# Fitting an antibody Fv to a Kurthia YgiT-type zinc finger protein

A tyrosine at the start of an acidic helical stretch marks this site on the YgiT-type zinc finger domain-containing protein from Kurthia. The starting antibody Fv surrounded it with side chains from both VH and VL. All structures and binding outcomes here were computed, not measured.

Target, possibly one domain of the protein: MICGTCACKKEKILTSKIYLTMNGELLVGDIPATFCECGIHVSYSVEMEIEDYINEKNNTVTGIVHLSYNEL

Starting Fv: VH: EVQLVQSGAEVKKPGESLRISCKGSGYDFDWYFIEWVRQMPGKGLEWMGDIYPLLSKTNYSPSFQGHVTISADKSISTAYLQWSSLKASDTAMYYCAREDYDGKIAIAYWGQGTLVTVSS VL: DIVMTQTPLSLPVTPGEPASISCKSSQSLLFQFEGKQALTWYLQKPGQSPQLLIYWASNRASGVPDRFSGSGSGTDFTLKISRVEAEDVGVYYCQNERRRPFTFGQGTKLEIK

The two are predicted to dock like this:
Amino acid sequence: MICGTCACKKEKILTSKIYLTMNGELLVGDIPATFCECGIHVSYSVEMEIEDYINEKNNTVTGIVHLSYNEL
Amino acid sequence: EVQLVQSGAEVKKPGESLRISCKGSGYDFDWYFIEWVRQMPGKGLEWMGDIYPLLSKTNYSPSFQGHVTISADKSISTAYLQWSSLKASDTAMYYCAREDYDGKIAIAYWGQGTLVTVSS
Amino acid sequence: DIVMTQTPLSLPVTPGEPASISCKSSQSLLFQFEGKQALTWYLQKPGQSPQLLIYWASNRASGVPDRFSGSGSGTDFTLKISRVEAEDVGVYYCQNERRRPFTFGQGTKLEIK
Repeated sequence: MICGTCACKKEKILTSKIYLTMNGELLVGDIPATFCECGIHVSYSVEMEIEDYINEKNNTVTGIVHLSYNEL
Repeated sequence: EVQLVQSGAEVKKPGESLRISCKGSGYDFDWYFIEWVRQMPGKGLEWMGDIYPLLSKTNYSPSFQGHVTISADKSISTAYLQWSSLKASDTAMYYCAREDYDGKIAIAYWGQGTLVTVSS
Repeated sequence: DIVMTQTPLSLPVTPGEPASISCKSSQSLLFQFEGKQALTWYLQKPGQSPQLLIYWASNRASGVPDRFSGSGSGTDFTLKISRVEAEDVGVYYCQNERRRPFTFGQGTKLEIK
């Protein structure tokens, strides 16, 4: 795969991101992404699913909660 | 070039099973959602569900949940739509389509469609 | 489920004149992480698969003539064709891609008068 921005070769990776919630933090692991010199890119479809999960669970996440993208 | 090639037209009777296929080429098949869309004769487009082949993660429209099965075989870059028992109301054109990963939430690449006719 | 409502359902047009299609969603289509409206427009020409016209409410897909433009935000969206040509005949669909199920509008059949 070639990055449309930098024309460098993209690599496929799994990444993790931390999302702030009203009462805590959500660590989402195993997020499919690509990596190139421009940085890490996550599909908008994948991020939309994560945004929806956060919006539905925002008031119920306390402390640090870990889950895998596979569980969404 | 990205291509989605669907299996050929089917003529079936109510109660029979069927699996139709969608083979992707020209891209990293596993990394993109494959969408399934129904179009009944003379009607509009209906989103049925999708699959993320990398993780075998499926999502179904409530209208189709329990009525069809979506699956994929990553080793041959192929997605499937399957019925265990067809009904006459399943007569329709079925499209597969690919989400465009490269920064867009859009279904940019469509298969040619598979016409399924279910009649006694 | 997000309900997508298109108007009009039938749109006869004289060639060279403008056309406008409304699409309304029952919920906001804003994808907040990116500030994008997850609203997509397609054209299905007679006998063909749907083809992408507009993504993120206002961005033309590659190869789409600049007479097509999309606008709107939240729940109200519009597709405009500044000068309709004979090749524009077909059924236009809007689609919610903000959250599953990714529902379509009913379609707008554009015909030449």

Numbering is sequential along each chain, not by an antibody convention. Binder residues are marked VH or VL; unmarked residues belong to the target. Each trial was built on, and compared with, the current lead, initially the starting Fv.

## 1. VH Phe33Leu + VH Glu99Val + VL Glu34Asp

VH Phe33 rested against Ser45, VH Glu99 hydrogen-bonded to Ser43 and Ser45, and VL Glu34 bonded to Tyr44 near the like-charged Glu47. Predicted affinity fell. VL Asp34 kept the bond, but VH Leu33 only grazed Ser45 and VH Val99 lost contact. Leaving the serines without their polar partner probably contributed.

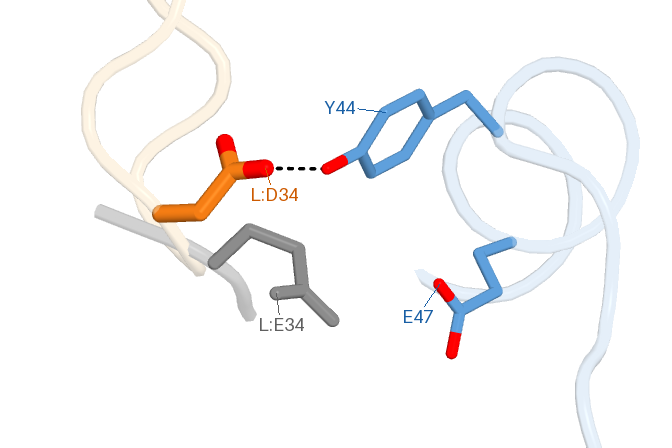
VL Glu34Asp beside Tyr44 and Glu47, with the old side chain gray, the new one orange and target residues blue. These views use one predicted model apiece and draw its polar contacts as dashes; the text goes by what most predictions agree on, which may be fewer bonds.

## 2. VH Tyr52Ser + VH Lys57Leu + VL Gln32His

In CDR-H2, VH Tyr52 lay against Pro32 and Tyr69, while VH Lys57 touched Tyr69 and paired with Glu49. VL Gln32 bonded to Glu51 through its backbone. The modelled interaction became much weaker, and no reliable pose emerged. Removing an aromatic ring and a charge together may have undermined that loop.

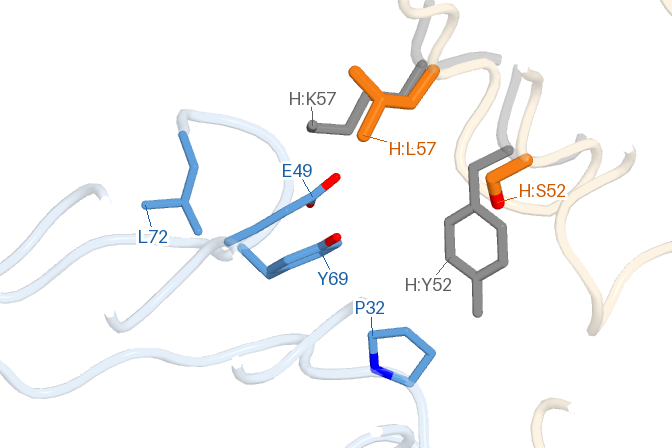
VH Lys57Leu and VH Tyr52Ser with Pro32, Glu49, Tyr69 and Leu72.

## 3. VH Tyr52Lys + VL Glu97Asp

VH Tyr52 still covered Pro32 and Tyr69, whereas VL Glu97 only brushed Met48. The variant was a poorer predicted binder. VL Asp97 changed little, but VH Lys52 hardly reached either ring. Like serine, lysine lacks the flat face that proline and tyrosine probably favor.

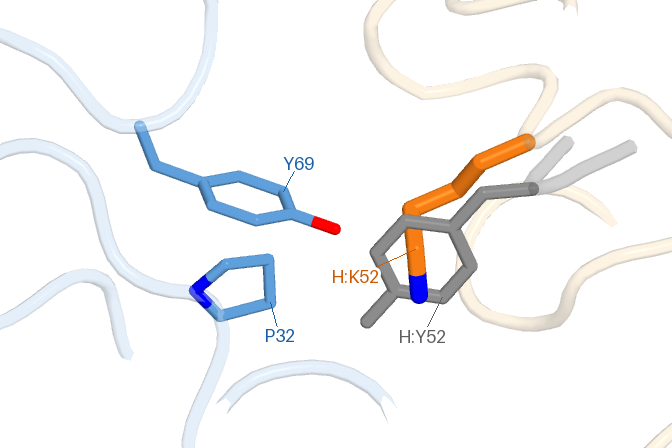
VH Tyr52Lys beside Pro32 and Tyr69.

## 4. VH Phe33His + VH Asp102Glu

VH Phe33 sat against Ser45, and VH Asp102 in CDR-H3 formed a salt bridge with Lys10. Predicted affinity rose, and this pair became the current lead. VH His33 kept its contact, while VH Glu102 gave up the bridge and skimmed Gly4. A polar ring may suit the serine, though the contacts did not clearly explain the gain.

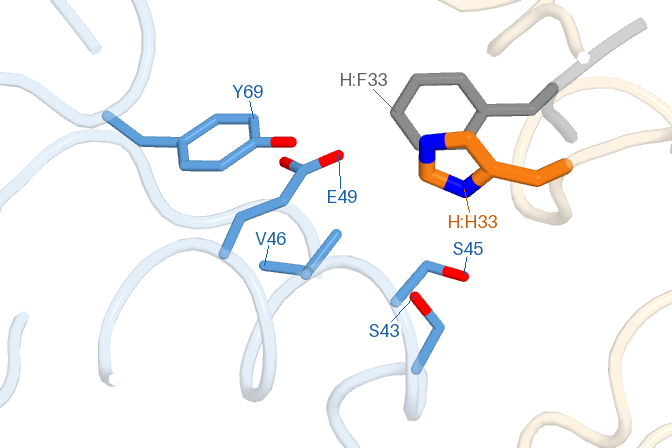
VH Phe33His among Ser43, Ser45, Val46, Glu49 and Tyr69.

## 5. VH His33Phe + VH Glu102Asp + VH Ile107Met

Two swaps reversed the previous trial, at Ser45 and Gly4; the third replaced a residue without lasting target contact. Predicted affinity held about level, and the current lead stayed. VH Asp102 regained Lys10 and bonded to Gly4 and Thr5, while VH Met107 remained out of contact. Either methionine compensated indirectly or the earlier advantage was fragile.

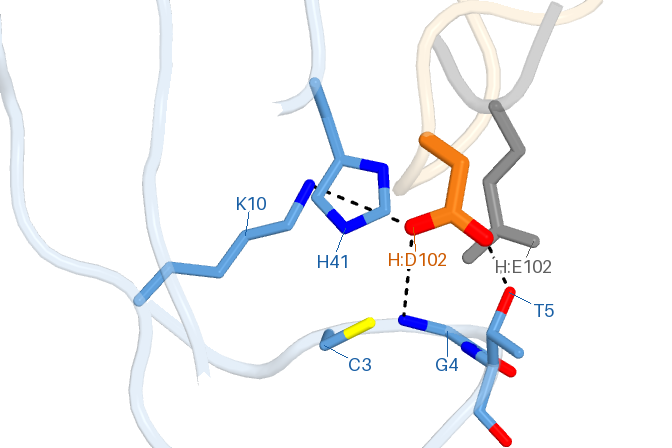
VH Glu102Asp with Cys3, Gly4, Thr5, Lys10 and His41.

## 6. VH Tyr101Phe + VL Arg100Tyr

VH Tyr101 hydrogen-bonded to the backbones of Thr34 and His41 and nestled against Val42 and Ser43. VL Arg100 in CDR-L3 paired with Glu49. The swaps were predicted to be damaging. Without a hydroxyl, VH Phe101 shifted to Met1, while VL Tyr100 offered Glu49 only a neutral hydrogen bond. Either loss could have been responsible.

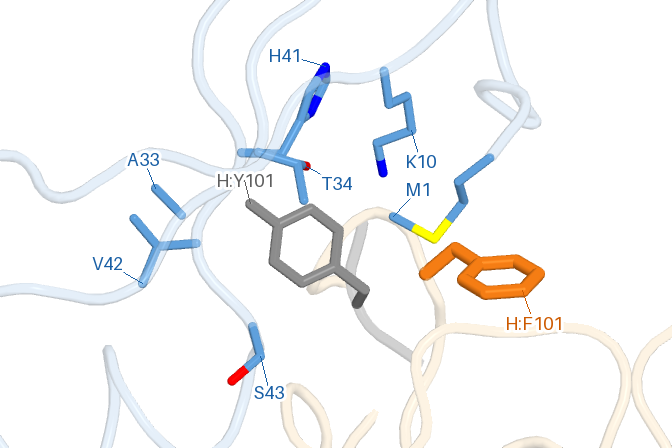
VH Tyr101Phe with Met1, Lys10, Ala33, Thr34, His41, Val42 and Ser43.

## 7. VL Leu30Phe + VL Arg100Gly

VL Leu30 lay at the fringe of Glu51, and VL Arg100 bridged to Glu49. Predicted affinity fell sharply. Neither replacement held the target, and VL Phe31 slipped off Tyr44. Glycine removed the charge and may also have loosened the loop.

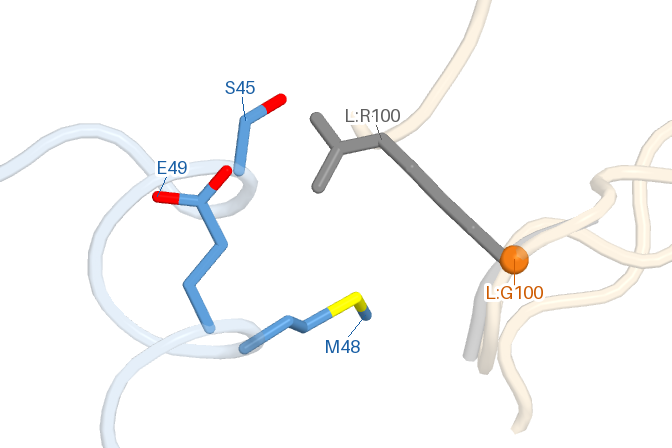
VL Arg100Gly near Ser45, Met48 and Glu49.

## 8. VH Glu102Tyr + VL Arg98Phe

VH Glu102 lightly touched Gly4, while VL Arg98 formed salt bridges with Glu51 and Asp52. This was a far poorer predicted binder, with no dependable placement on the target. Bulky rings may have fitted badly at these polar positions, but their effects could not be separated.

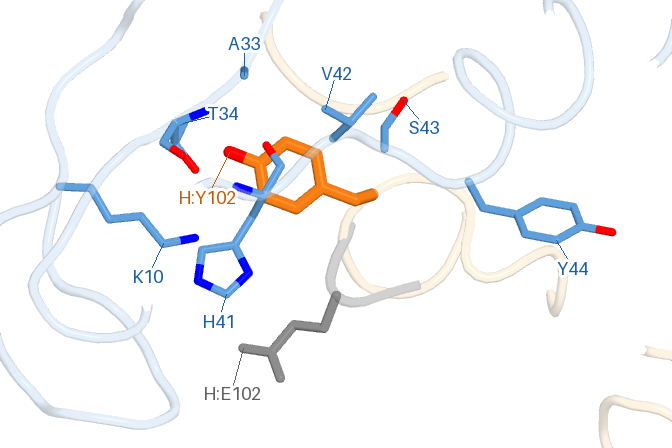
VH Glu102Tyr, laid onto the earlier design's pose, with Lys10, Ala33, Thr34 and His41 through Tyr44.

## 9. VH Tyr27Asp + VL Phe33Leu

VH Tyr27 in CDR-H1 scarcely reached Met1. VL Phe33 in CDR-L1 spread across Tyr19, Glu47, Ile50, Glu51 and Ile54. The modelled interaction grew stronger, and both swaps were carried forward. VL Leu33 covered less but kept Tyr19 and the backbone bond to Glu51. VH Asp27 bonded to Lys12 through its backbone, VH Asp30 paired with that lysine, and VH Tyr32 bonded to Lys10. A more acidic loop plausibly suited these lysines.

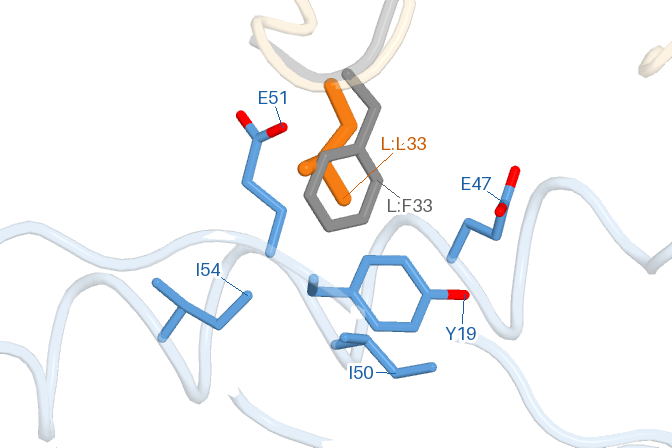
VL Phe33Leu among Tyr19, Glu47, Ile50, Glu51 and Ile54.

## 10. VL Gln32Lys + VL Arg100Val

VL Gln32 held Glu51 through its backbone; VL Arg100 leaned on Met48 and paired with Glu49. The modelled interaction weakened. VL Lys32 preserved the backbone bond, but VL Val100 only brushed Met48, and VH Tyr101 lost part of its footing. The missing arginine was the likelier cause.

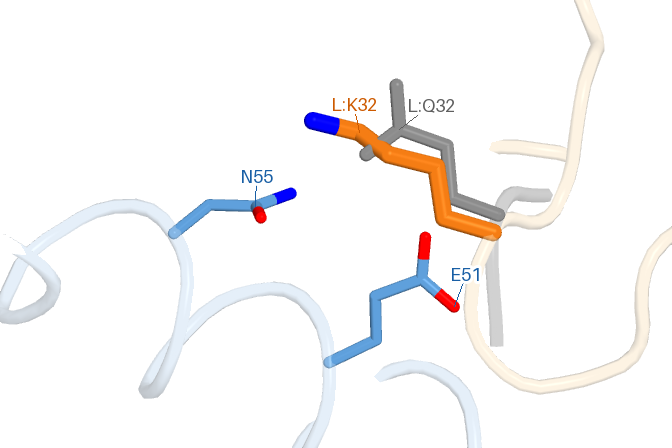
VL Gln32Lys beside Glu51 and Asn55.

## 11. VH Leu55Ile + VL Arg100Thr

VH Leu55 touched Tyr69 and Asn70, and VL Arg100 spanned Met48 and Glu49. Predicted affinity dropped. VH Ile55 retained only Tyr69, and VL Thr100 lost contact. Small, neutral threonine could supply neither the reach nor the charge of arginine, which probably mattered.

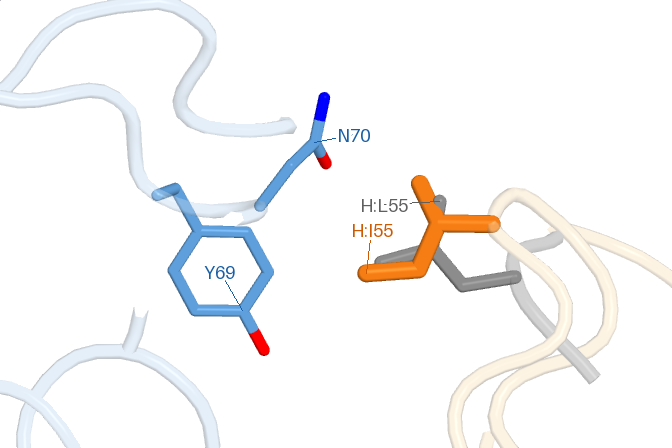
VH Leu55Ile beside Tyr69 and Asn70.

## 12. VH Asp28Thr + VH Asp30Thr + VL Phe31Asn

VH Asp28 touched Met1, VH Asp30 paired with Lys12, and VL Phe31 lay across Tyr44, Glu47, Met48 and Glu51. The combination was predicted to be severely damaging. VH Thr28 kept Met1, VH Thr30 lost Lys12, and VL Asn31 merely hydrogen-bonded to Glu51. Stripping acids from CDR-H1 may have hurt, as may placing a polar amide over the helix.

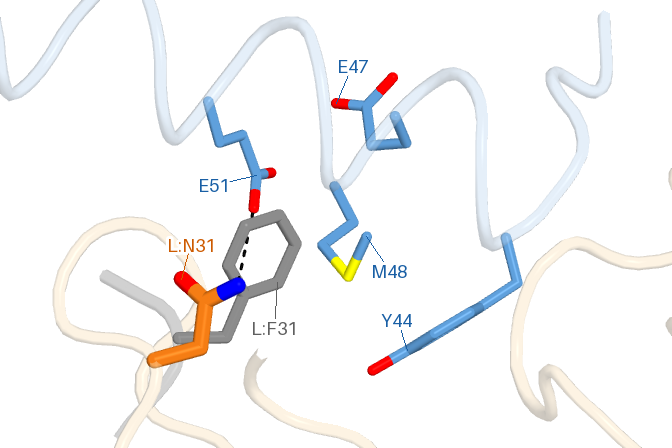
VL Phe31Asn with Tyr44, Glu47, Met48 and Glu51.

## 13. VL Phe31Ala + VL Arg98Gln

VL Phe31 covered the helix from Tyr44 to Glu51, and VL Arg98 paired with Glu51 and Asp52. The swaps were predicted to be tolerated, leaving the current lead in place. Both replacements made only glancing contact, though VH Trp31 and VH Tyr52 gained some packing. Neither original residue appeared indispensable, so the large losses in trials 8 and 12 probably reflected the particular replacements or their companion swaps.

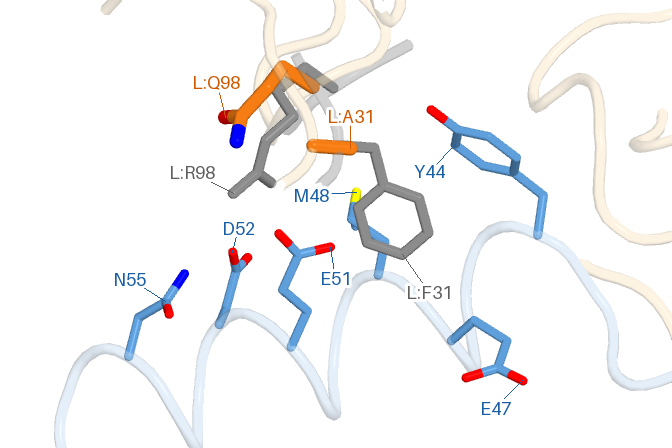
VL Arg98Gln and VL Phe31Ala with Tyr44, Glu47, Met48, Glu51, Asp52 and Asn55.

## 14. VH Asp28Glu + VH Gly103His + VL Glu34Tyr

VH Asp28 touched Met1, VH Gly103 had no regular partner, and VL Glu34 sat close to the like-charged Glu47. The variant was a better predicted binder and became the current lead. VH Glu28 kept Met1 and VH His103 grazed Thr5, while VL Tyr34 lay against Tyr44 and hydrogen-bonded to Glu47. Trading repulsion for packing and a bond was the likeliest benefit, although no trial isolated it.

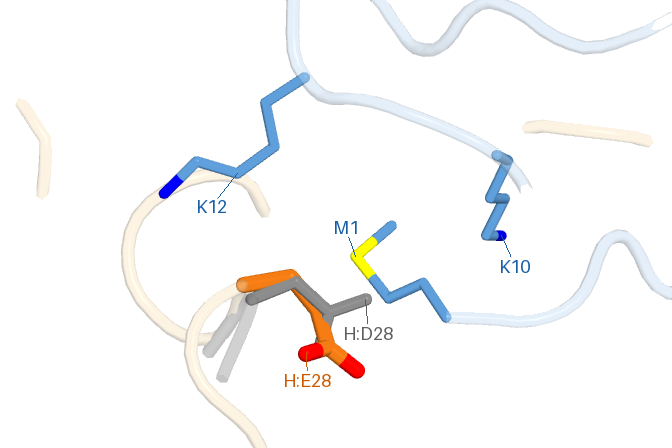
VH Asp28Glu near Met1, Lys10 and Lys12.

## 15. VH Asp27Glu + VH Leu55Ser

VH Asp27 bonded to Lys12 through its backbone, and VH Leu55 rested on Tyr69. Predicted affinity was essentially unchanged, and neither swap was kept. VH Glu27 preserved the bond, VH Ser55 lost contact, and VH Lys57 released Glu49. Those lost contacts seemed dispensable here.

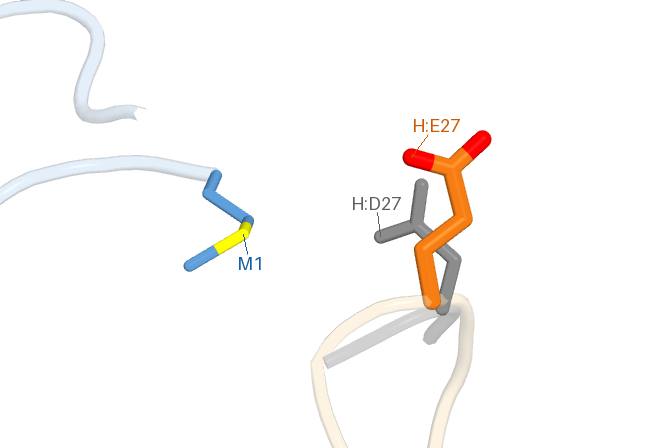
VH Asp27Glu beside Met1.

## 16. VH Trp31Glu + VH Leu55Val

VH Trp31 covered Lys12, Leu14, Pro32 and Ala33 and bonded to the Ala33 backbone; VH Leu55 touched Tyr69. The modelled interaction became weaker. VH Glu31 turned to Lys10 and Thr34, VH Val55 moved to Pro32, and VH Tyr52 left Tyr69. A new salt bridge apparently could not replace the indole's broad packing, though valine may have contributed.

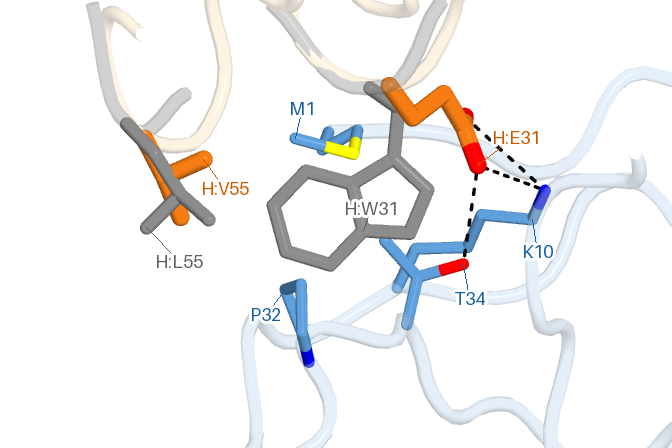
VH Trp31Glu and VH Leu55Val with Met1, Lys10, Pro32 and Thr34, the old binder laid onto the new pose.

## The best design

The design from trial 14 finished best, a far better predicted binder than the start, with a confidently modelled interface. It carried VH Tyr27Asp + Asp28Glu + Phe33His + Asp102Glu + Gly103His and VL Phe33Leu + Glu34Tyr.

Final Fv: VH: EVQLVQSGAEVKKPGESLRISCKGSGDEFDWYHIEWVRQMPGKGLEWMGDIYPLLSKTNYSPSFQGHVTISADKSISTAYLQWSSLKASDTAMYYCAREDYEHKIAIAYWGQGTLVTVSS VL: DIVMTQTPLSLPVTPGEPASISCKSSQSLLFQLYGKQALTWYLQKPGQSPQLLIYWASNRASGVPDRFSGSGSGTDFTLKISRVEAEDVGVYYCQNERRRPFTFGQGTKLEIK

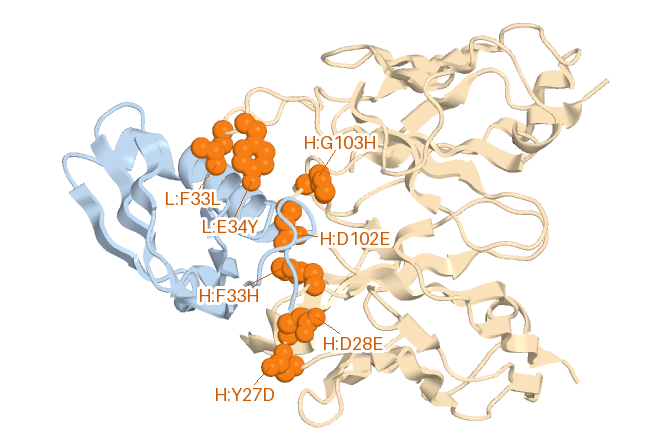
The whole final complex, with the target pale blue, the binder pale orange and side chains that differ from the start as orange spheres.

## What this target wants from a binder

Swaps always came in groups, so these preferences remain inferences. On the acidic helix, the predictions favored arginine at VL 100, facing Met48 and Glu49; every trial replacing it lost ground. They also favored tyrosine over an acid at VL 34, beside Tyr44 and Glu47. Toward Lys10 and Lys12, they favored an acidic CDR-H1 at VH 27, 28 and 30.

Around Pro32, the predictions favored aromatic faces from VH Trp31 and VH Tyr52. Nearby, they favored hydrogen-bonding side chains: VH Glu99 for Ser43, and VH Tyr101 for the Thr34 and His41 backbones. VL 31, VL 98 and VH 55 had more latitude, accepting alanine, glutamine and serine respectively.

The predictions argued against neutralizing VL 100, stripping the CDR-H1 acids, trading the rings around Pro32 for charged or small residues, and placing aromatics at VH 102 and VL 98 together.